# Substitutions in a minibinder against phosphoheptose isomerase

The target was phosphoheptose isomerase, a bacterial enzyme that makes a precursor of the heptose sugars found at the cell surface. The site lay mostly on its helices and adjoining loops, where a small patch of leucine, valine and isoleucine was bordered by lysines and acidic residues.

Target sequence: MTDPEKEADKYLKKVADTINKIDRKKIAQLTDLMLTTYQKNGTIYIFGNGGSAANASHMTGDIIKDYSYGRKKRFKAICLSDNTPALMAYANDVSYEDVFVEQLKNFLDKDDLVIGISGSGNSMNVVKALLYAKEKGAKTVAFCGFDGGKIRGIADLALHAEINDMEVSEDVHLALAHCAKRIISKKIPPEK

The binder was a helical miniprotein of 81 residues, with this starting sequence: SDPAEEAQQAEDNIELFRLLLEVLRKSDSPADREVVRKALKAFRKRRDEGPTPASREFFRRLYQALRDGDMARAGELLAEQ

In silico complex, binder last:
């Protein structure tokens, strides 16, 4: 018989324990990459599939609005998971593996930052996009779970939720994104 | 900088990344992922420090091993770095 209170405790403990293991230096490095991109007037590209698409969209919205509102110089971000017509056209006419890399080809500059999110770390559309970004000289970040998969070794920086659980990984990734937001706000407070 | 040399360097970079993508497409093994990670690290080092005759020969051999699917050889070459 399932005990809802014990199951809630088990899940919430997994999230908390996984968060507590995160190397704070990796979070600081993420904020440094975001600030460097901002200083160079580069664009931050964020993407993922499923729940990680929702995380990518959320992070992008925070960057466009919360990082930027009230500043003369603003952060630039694009979520490659947000344009339904582009995603569907590439998935239908080319390949689902190409839905992110093909969009990068339209916009990517060497001064940009590319953030790929994959719980397994093995989503081939994320792998391809991160490899392309590295080929073009842009800085790369992976948000991953499980054993980190392929993207952990590809990216310049990996934010790795070390847990064999997709939903816990997704929760941890969003918590890290909000943590980075708070840090950046303190390091470069909004102008009046 | 020589435009023909820059064009050749760009083609060589594309070939490396194509080969690494094929490895990742065909294999989920931790050993092959480690070969890819080390190859990307070596590429960054050459980019940052500039090419030398030694690094050109090293990458020639690495590309050949990857084209042949000889991951053991690729790993040996990377361990010598």
């Amino acid at each position: 018989m399932t005990d809802p209170e014990k199951e809630a405790d088990k899940y919430l403990k997994k999230v908390a324990d996984t968060i507590n293991k995160i190397d704070r230096k990796k979070i600081a490095q993420l904020t440094d990459l975001m600030l460097t991109t901002y200083q160079k007037n580069g664009t931050i590209y964020i993407f993922g599939n499923g729940g990680s698409a929702a995380n990518a969209s959320h992070m992008t919205g925070d960057i466009i609005k919360d990082y930027s509102y009230g500043r003369k110089k603003r952060f630039k971000a694009i979520c490659l998971s947000d344009n339904t017509p582009a995603l569907m056209a590439y998935a239908n006419d080319v390949s689902y593996e190409d839905v992110f890399v093909e969009q990068l080809k339209n916009f990517l500059d060497k001064d940009d930052l590319v953030i790929g999110i994959s719980g397994s770390g093995n989503s081939m559309n994320v792998v391809k996009a991160l490899l392309y970004a590295k080929e073009k000289g842009a800085k790369t970040v992976a948000f991953c779970g499980f054993d980190g998969g392929k993207i952990r070794g590809i990216a310049d920086l990996a934010l790795h939720a070390e847990i064999n659980d997709m939903e816990v990984s997704e929760d941890v990734h969003l918590a890290l994104a909000h943590c980075a937001k708070r840090i950046i706000s303190k390091k470069i407070p909004p102008e009046k | 900088s020589d435009p023909a040399e820059e064009a050749q360097q760009a083609e060589d970079n594309i070939e490396l990344f194509r080969l690494l993508l094929e490895v990742l497409r065909k294999s989920d093994s931790p050993a092959d992922r480690e070969v890819v990670r080390k190859a990307l690290k070596a590429f960054r080092k050459r980019r940052d420090e500039g090419p030398t005759p030694a690094s050109r020969e090293f990458f020639r051999r690495l590309y050949q091993a990857l084209r042949d699917g000889d991951m053991a050889r690729a790993g040996e070459l990377l361990a010598e770095q």

Every structure and every effect on binding described here was predicted by computation, and none was measured.

In the starting model, the binder met the target with its first two helices. From helix 1, F17 lay against target L131, K134 and E135, L21 against target K128 and L131, and L24 against target K150 and I154. From helix 2, L40 reached target L131, K134 and I154. Salt bridges surrounded these nonpolar side chains, joining binder R25, D28, R33 and R44 to target E97, K150, D147 and D156, respectively. Each design was made from the template, meaning the best design up to that point, and was compared with it.

Design 1. L24W was expected to reduce affinity. In the template, this helix 1 leucine rested on target K150 and I154, and its backbone formed a hydrogen bond with K150. With tryptophan there, the binder could not be placed reliably on the target, so the new contacts were unknown. A plausible reading is that the broad, rigid indole did not fit a space suited to leucine. The starting design remained the template.

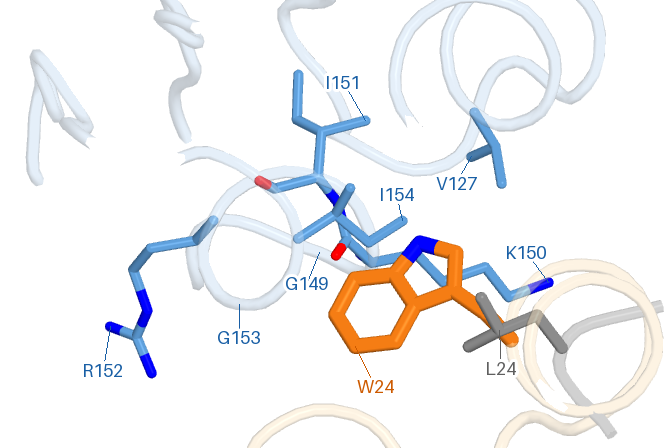
L24W, laid onto the earlier design's pose near target V127, K150 and I154, with the old side chain in gray, the new one in orange and target residues in blue. Dashes in these pictures mark polar contacts in a single prediction; some don't hold up in repeat predictions, and the text doesn't count them.

Design 2. R33M was predicted to be beneficial. The arginine, on helix 2, had formed a salt bridge with target D147 and lain against G149 and K150, whereas methionine only grazed K150. Elsewhere, binder L24 gained contacts with target V127 and L131. Giving up an exposed salt bridge can cost little, because water stabilizes the separated charges well. The gain may have come from removing a positive charge beside target K150, or from the closer seating of binder L24. R33M was carried forward.

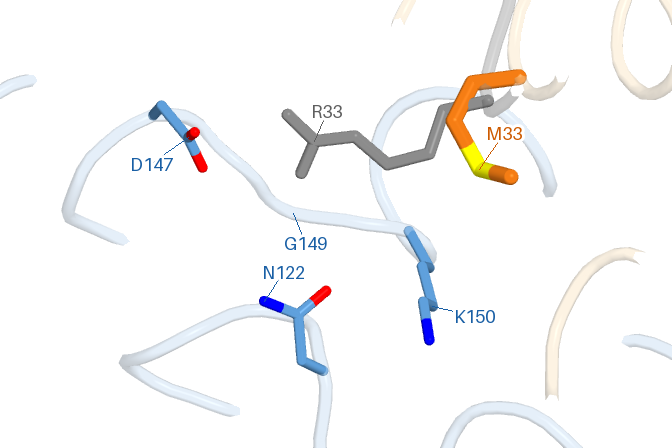
R33M beside target D147, G149 and K150.

Design 3. With F17S, the modelled interaction got much weaker. The phenylalanine on helix 1 had covered target L131, K134 and E135, and the serine variant had no trustworthy bound arrangement. Lysine and glutamate carry their charges at the ends of hydrocarbon stems, which can join a leucine in forming a nonpolar surface. Serine was probably too small and polar to cover that surface, and the template kept F17.

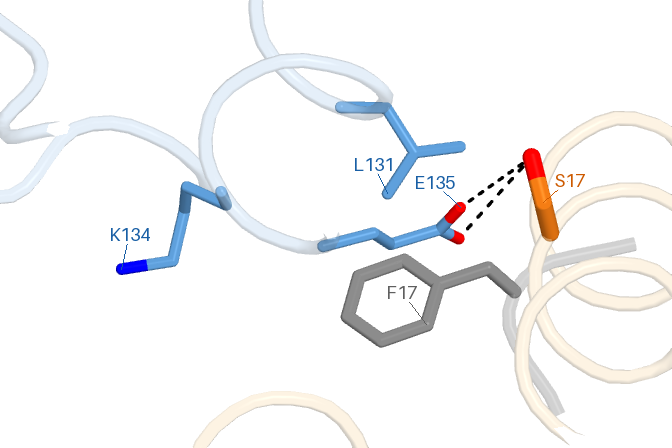
F17S with target L131, K134 and E135.

Design 4. R37P was predicted to be strongly deleterious. The arginine had made only glancing contact with target G153, which seemed too little to account for so large a loss, and the model could not settle on a position for the proline variant. The likelier cause lay within the binder. Position 37 sat inside helix 2, where proline, lacking an amide hydrogen, would interrupt the backbone hydrogen bonds and could bend the helix that presented L40 and R44. The substitution was dropped.

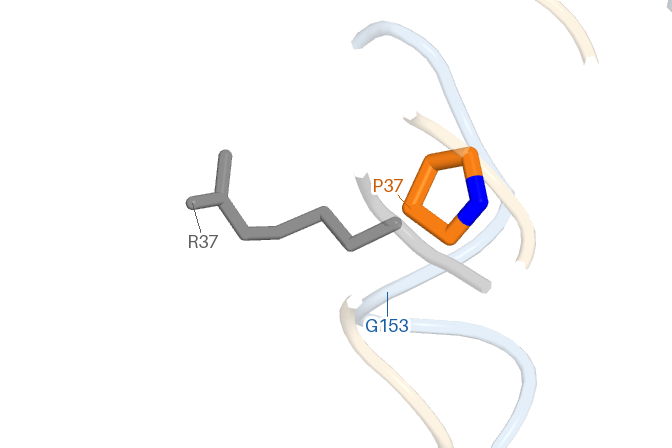
R37P next to target G153.

Design 5. L24F was expected to hurt binding severely. By now the template's leucine touched target V127, L131, K150 and I154, while keeping its backbone hydrogen bond to K150. How the phenylalanine variant would sit on the target was uncertain. Phenylalanine is amply hydrophobic, so this result, taken with that for tryptophan, suggested that the shape of the side chain mattered here. L24 was retained.

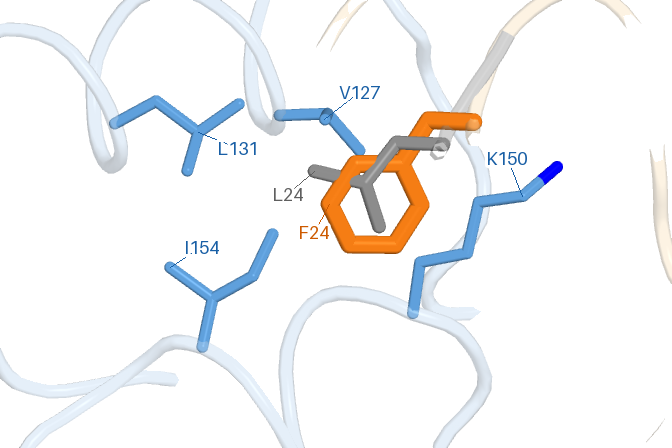
L24F among target V127, L131, K150 and I154.

Design 6. L24Y was far inferior by the score. The leucine's contacts with target V127, L131, K150 and I154 again gave way to a complex too uncertain to interpret. Tyrosine presumably shared the difficulty of fitting a flat ring into this space, and its hydroxyl would also need a hydrogen-bonding partner if buried. The template was unchanged.

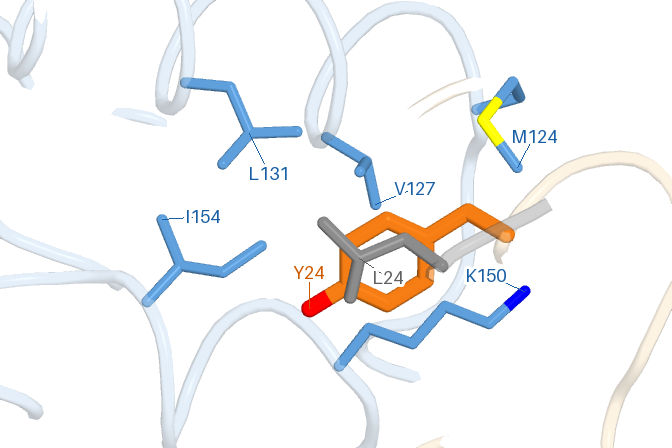
L24Y with target M124, V127, L131, K150 and I154.

Design 7. F43W weakened the modelled interaction. The phenylalanine, on helix 2, had only skimmed target K134 and E135, while tryptophan made fuller contact with E135. Binder M33 also settled against target K150, but binder R47 lost a hydrogen bond to the backbone of target K134. The larger ring may have disturbed this edge of the interface, although the mixed contact changes gave no clear explanation. F43 stayed.

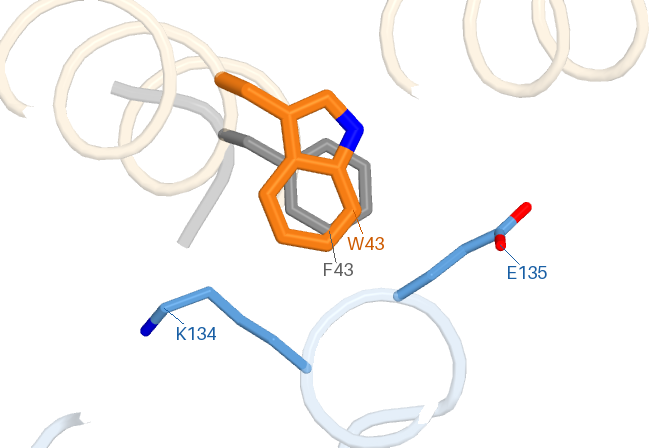
F43W beside target K134 and E135.

Design 8. F17P/R44K was expected to reduce affinity greatly. In the template, F17 lay on target L131, K134 and E135, while R44, on helix 2, formed a salt bridge with target D156 and sat near the like charge of K139. No dependable placement emerged for the variant. Proline removed a large nonpolar side chain and may have distorted helix 1, making it a likelier culprit than lysine, which preserved the charge at position 44. The two effects were not separated, however, and neither substitution was kept.

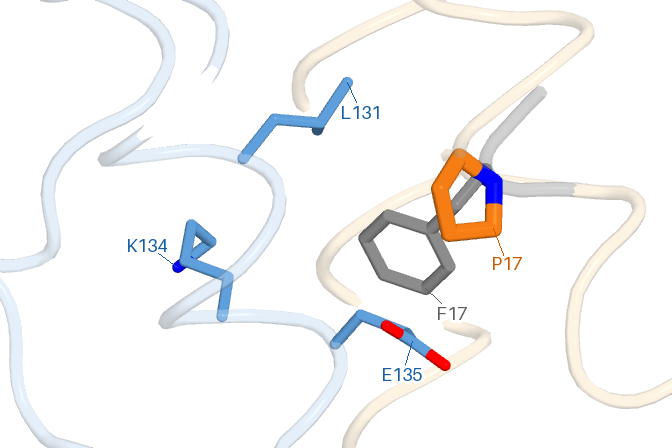
F17P with target L131, K134 and E135.

Design 9. I14A was expected to enhance affinity. Both isoleucine and alanine at this helix 1 position made only marginal contact with target E135. Binder R47 lost its hydrogen bond to the backbone of target K134, as it had with F43W, so that bond was a poor guide to the outcome. The contacts did not explain the gain. One possibility is that alanine, which favors helices more than the beta-branched isoleucine does, steadied the stretch leading to binder F17. I14A joined R33M in the template.

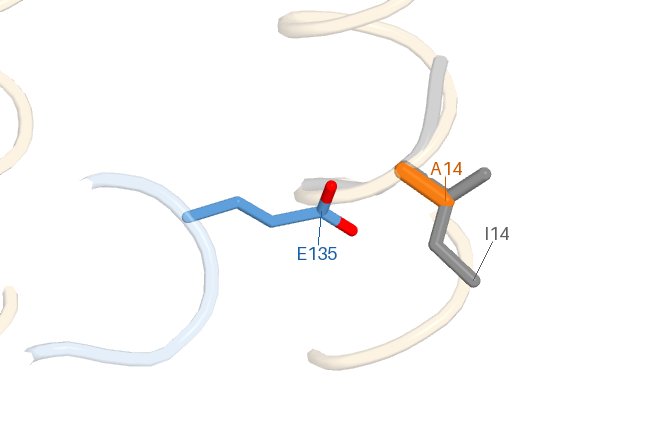
I14A near target E135.

Design 10. F17Y/R25A was predicted to be highly deleterious. Tyrosine kept the phenylalanine's contacts with target L131 and E135, exchanged K134 for Y132, and formed a hydrogen bond to the backbone of target K128. Further along helix 1, R25 had formed a salt bridge with target E97 while lying near the positive K128, and alanine merely brushed M124. The new hydrogen bond may not have repaid the cost of stripping water from the hydroxyl, or shortening residue 25 may have been costly. Neither change was tested alone, and both were discarded.

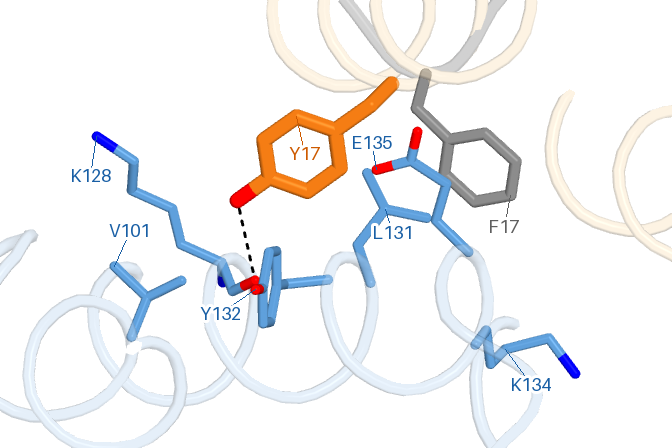
F17Y among target K128, L131, Y132, K134 and E135.

Design 11. With R25E/D48E, the modelled interaction got stronger. Reversing the charge at position 25 removed the repulsion from target K128, but it also replaced the salt bridge to target E97 with a pair of nearby negative charges. Position 48, on helix 2, had no lasting contact with the target as either aspartate or glutamate. These contacts did not readily account for the gain, though a more negative binder might have suited a site so rich in lysine. The credit belonged to the pair, and both substitutions entered the template.

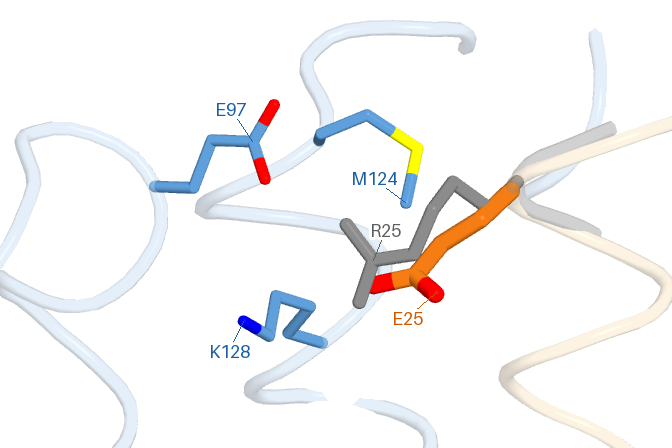
R25E with target E97, M124 and K128.

Design 12. F17M was predicted to be neutral. Methionine retained the contacts with target L131 and E135 but not the one with K134, and binder F43 came to rest on target E135. A sizeable, flexible nonpolar side chain could apparently stand in for the ring. This suggested that position 17 depended more on hydrophobic coverage than on aromatic character. With no clear advantage to the change, F17 remained.

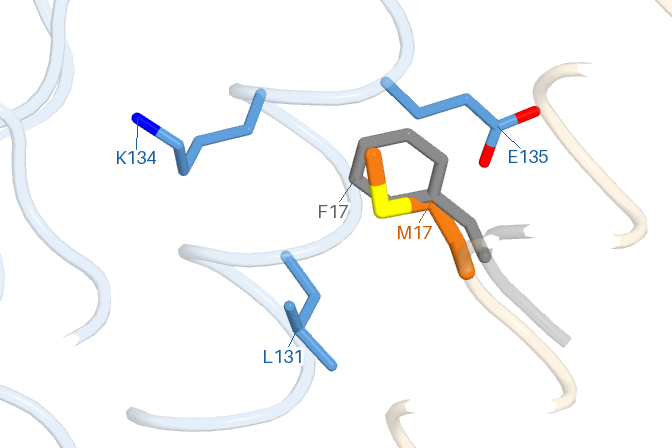
F17M against target L131, K134 and E135.

Design 13. Y63R was expected to help binding. Position 63 lay on helix 3, and neither tyrosine nor arginine made sustained contact with the target, so the interface offered no direct explanation. Arginine is well suited to a solvent-exposed helix and may have favored the binder's own fold. It also added positive charge, which cautioned against reading the R25E/D48E result as a general rule about net charge. Y63R was carried forward.

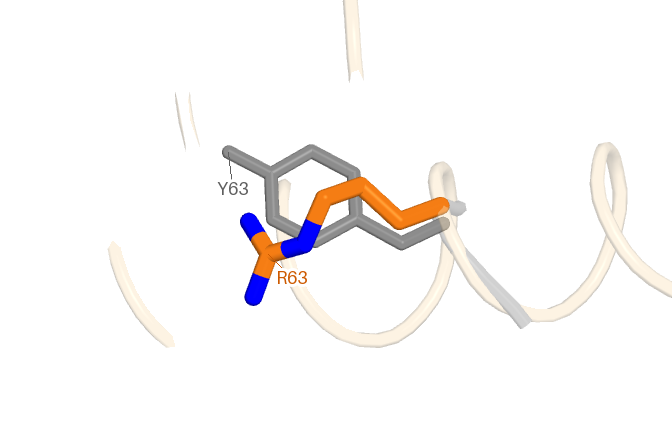
Y63R, with no target residue near enough to be drawn.

Design 14. S27M left the modelled interaction about as strong as before. The serine, in the loop after helix 1, had scarcely reached target K150, whereas methionine lay against it. At the same time, binder D28 lost its salt bridge to K150, and binder M33 shifted from target K150 to G153. The new contact seemed to displace existing ones around the same lysine, with little net effect. The template kept S27.

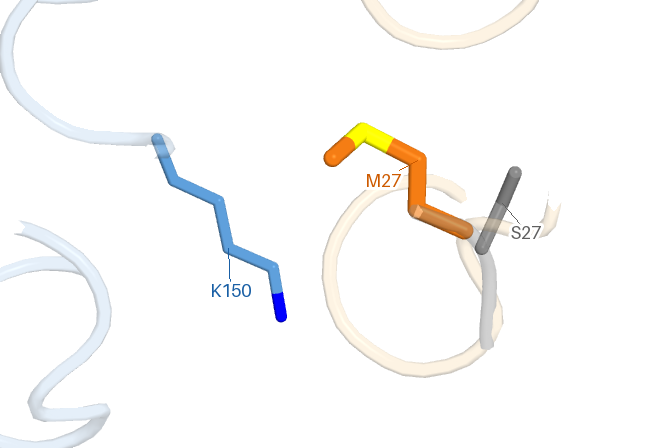
S27M beside target K150.

Design 15. L24G was expected to reduce affinity sharply. Glycine preserved the backbone hydrogen bond to target K150 but lost all of the leucine's packing against V127, L131, K150 and I154. A new contact between binder E25 and target M124 did not compensate. The value of L24 therefore appeared to lie largely in its side chain, although glycine's flexibility may also have loosened the helix. The substitution was not adopted.

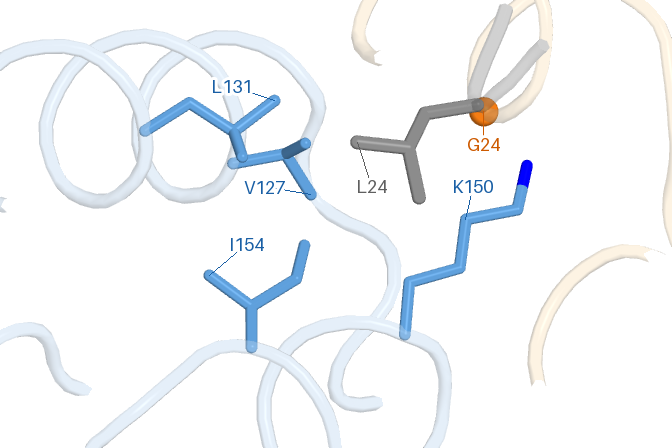
L24G with target V127, L131, K150 and I154.

Design 16. R37N was roughly equal to the template by the score. Arginine and asparagine both rested against target G153, so neither length nor positive charge seemed necessary for that contact. This supported the inference that proline's predicted cost at this position came from its effect on the helix. R37 was left in place.

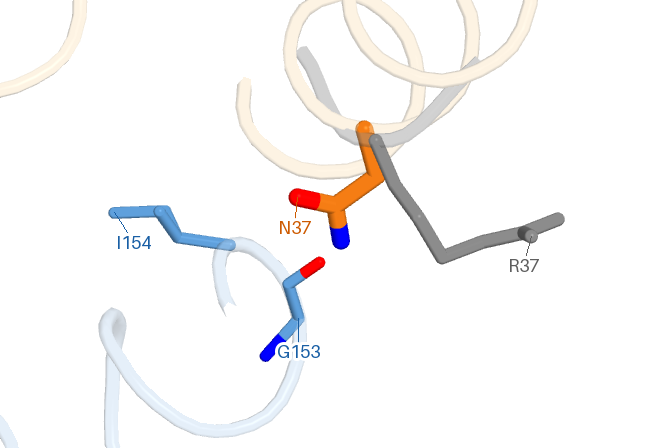
R37N near target G153 and I154.

The best design overall was design 13, which carried I14A/R25E/R33M/D48E/Y63R. It was predicted to be far superior to the starting design, and its interface was modelled with confidence.

Final sequence: SDPAEEAQQAEDNAELFRLLLEVLEKSDSPADMEVVRKALKAFRKRREEGPTPASREFFRRLRQALRDGDMARAGELLAEQ

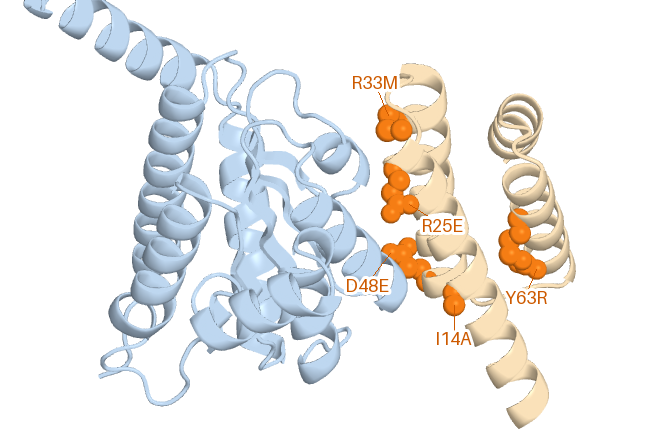
The whole final complex, with the target in pale blue, the binder in pale orange and the side chains that differ from the start as orange spheres.

The predictions favored a binder that covered target V127, L131 and I154, and the neighboring lysine stems, with nonpolar side chains at positions 17, 21, 24 and 40. At binder position 24, leucine outperformed both the aromatic residues and glycine, pointing to a need for a medium-sized aliphatic group. Position 17 accepted phenylalanine or methionine, whereas serine fared badly, as did proline and tyrosine in their paired substitutions. Binder L21 and L40 were never varied, so their importance was inferred from contacts alone.

Around this core, the favored model kept salt bridges from binder D28 to target K150 and from binder R44 to target D156, with binder R47 hydrogen-bonded to the backbone of target E135. On the binder's periphery, the predictions preferred methionine to arginine at 33, phenylalanine to tryptophan at 43, alanine at 14, arginine at 63, and the glutamates at 25 and 48 taken together. An extra contact or salt bridge at the rim was no guarantee of a predicted gain. Above all, the predictions favored keeping proline out of the interface helices, avoiding a small polar residue at 17, and neither enlarging nor removing the leucine side chain at 24.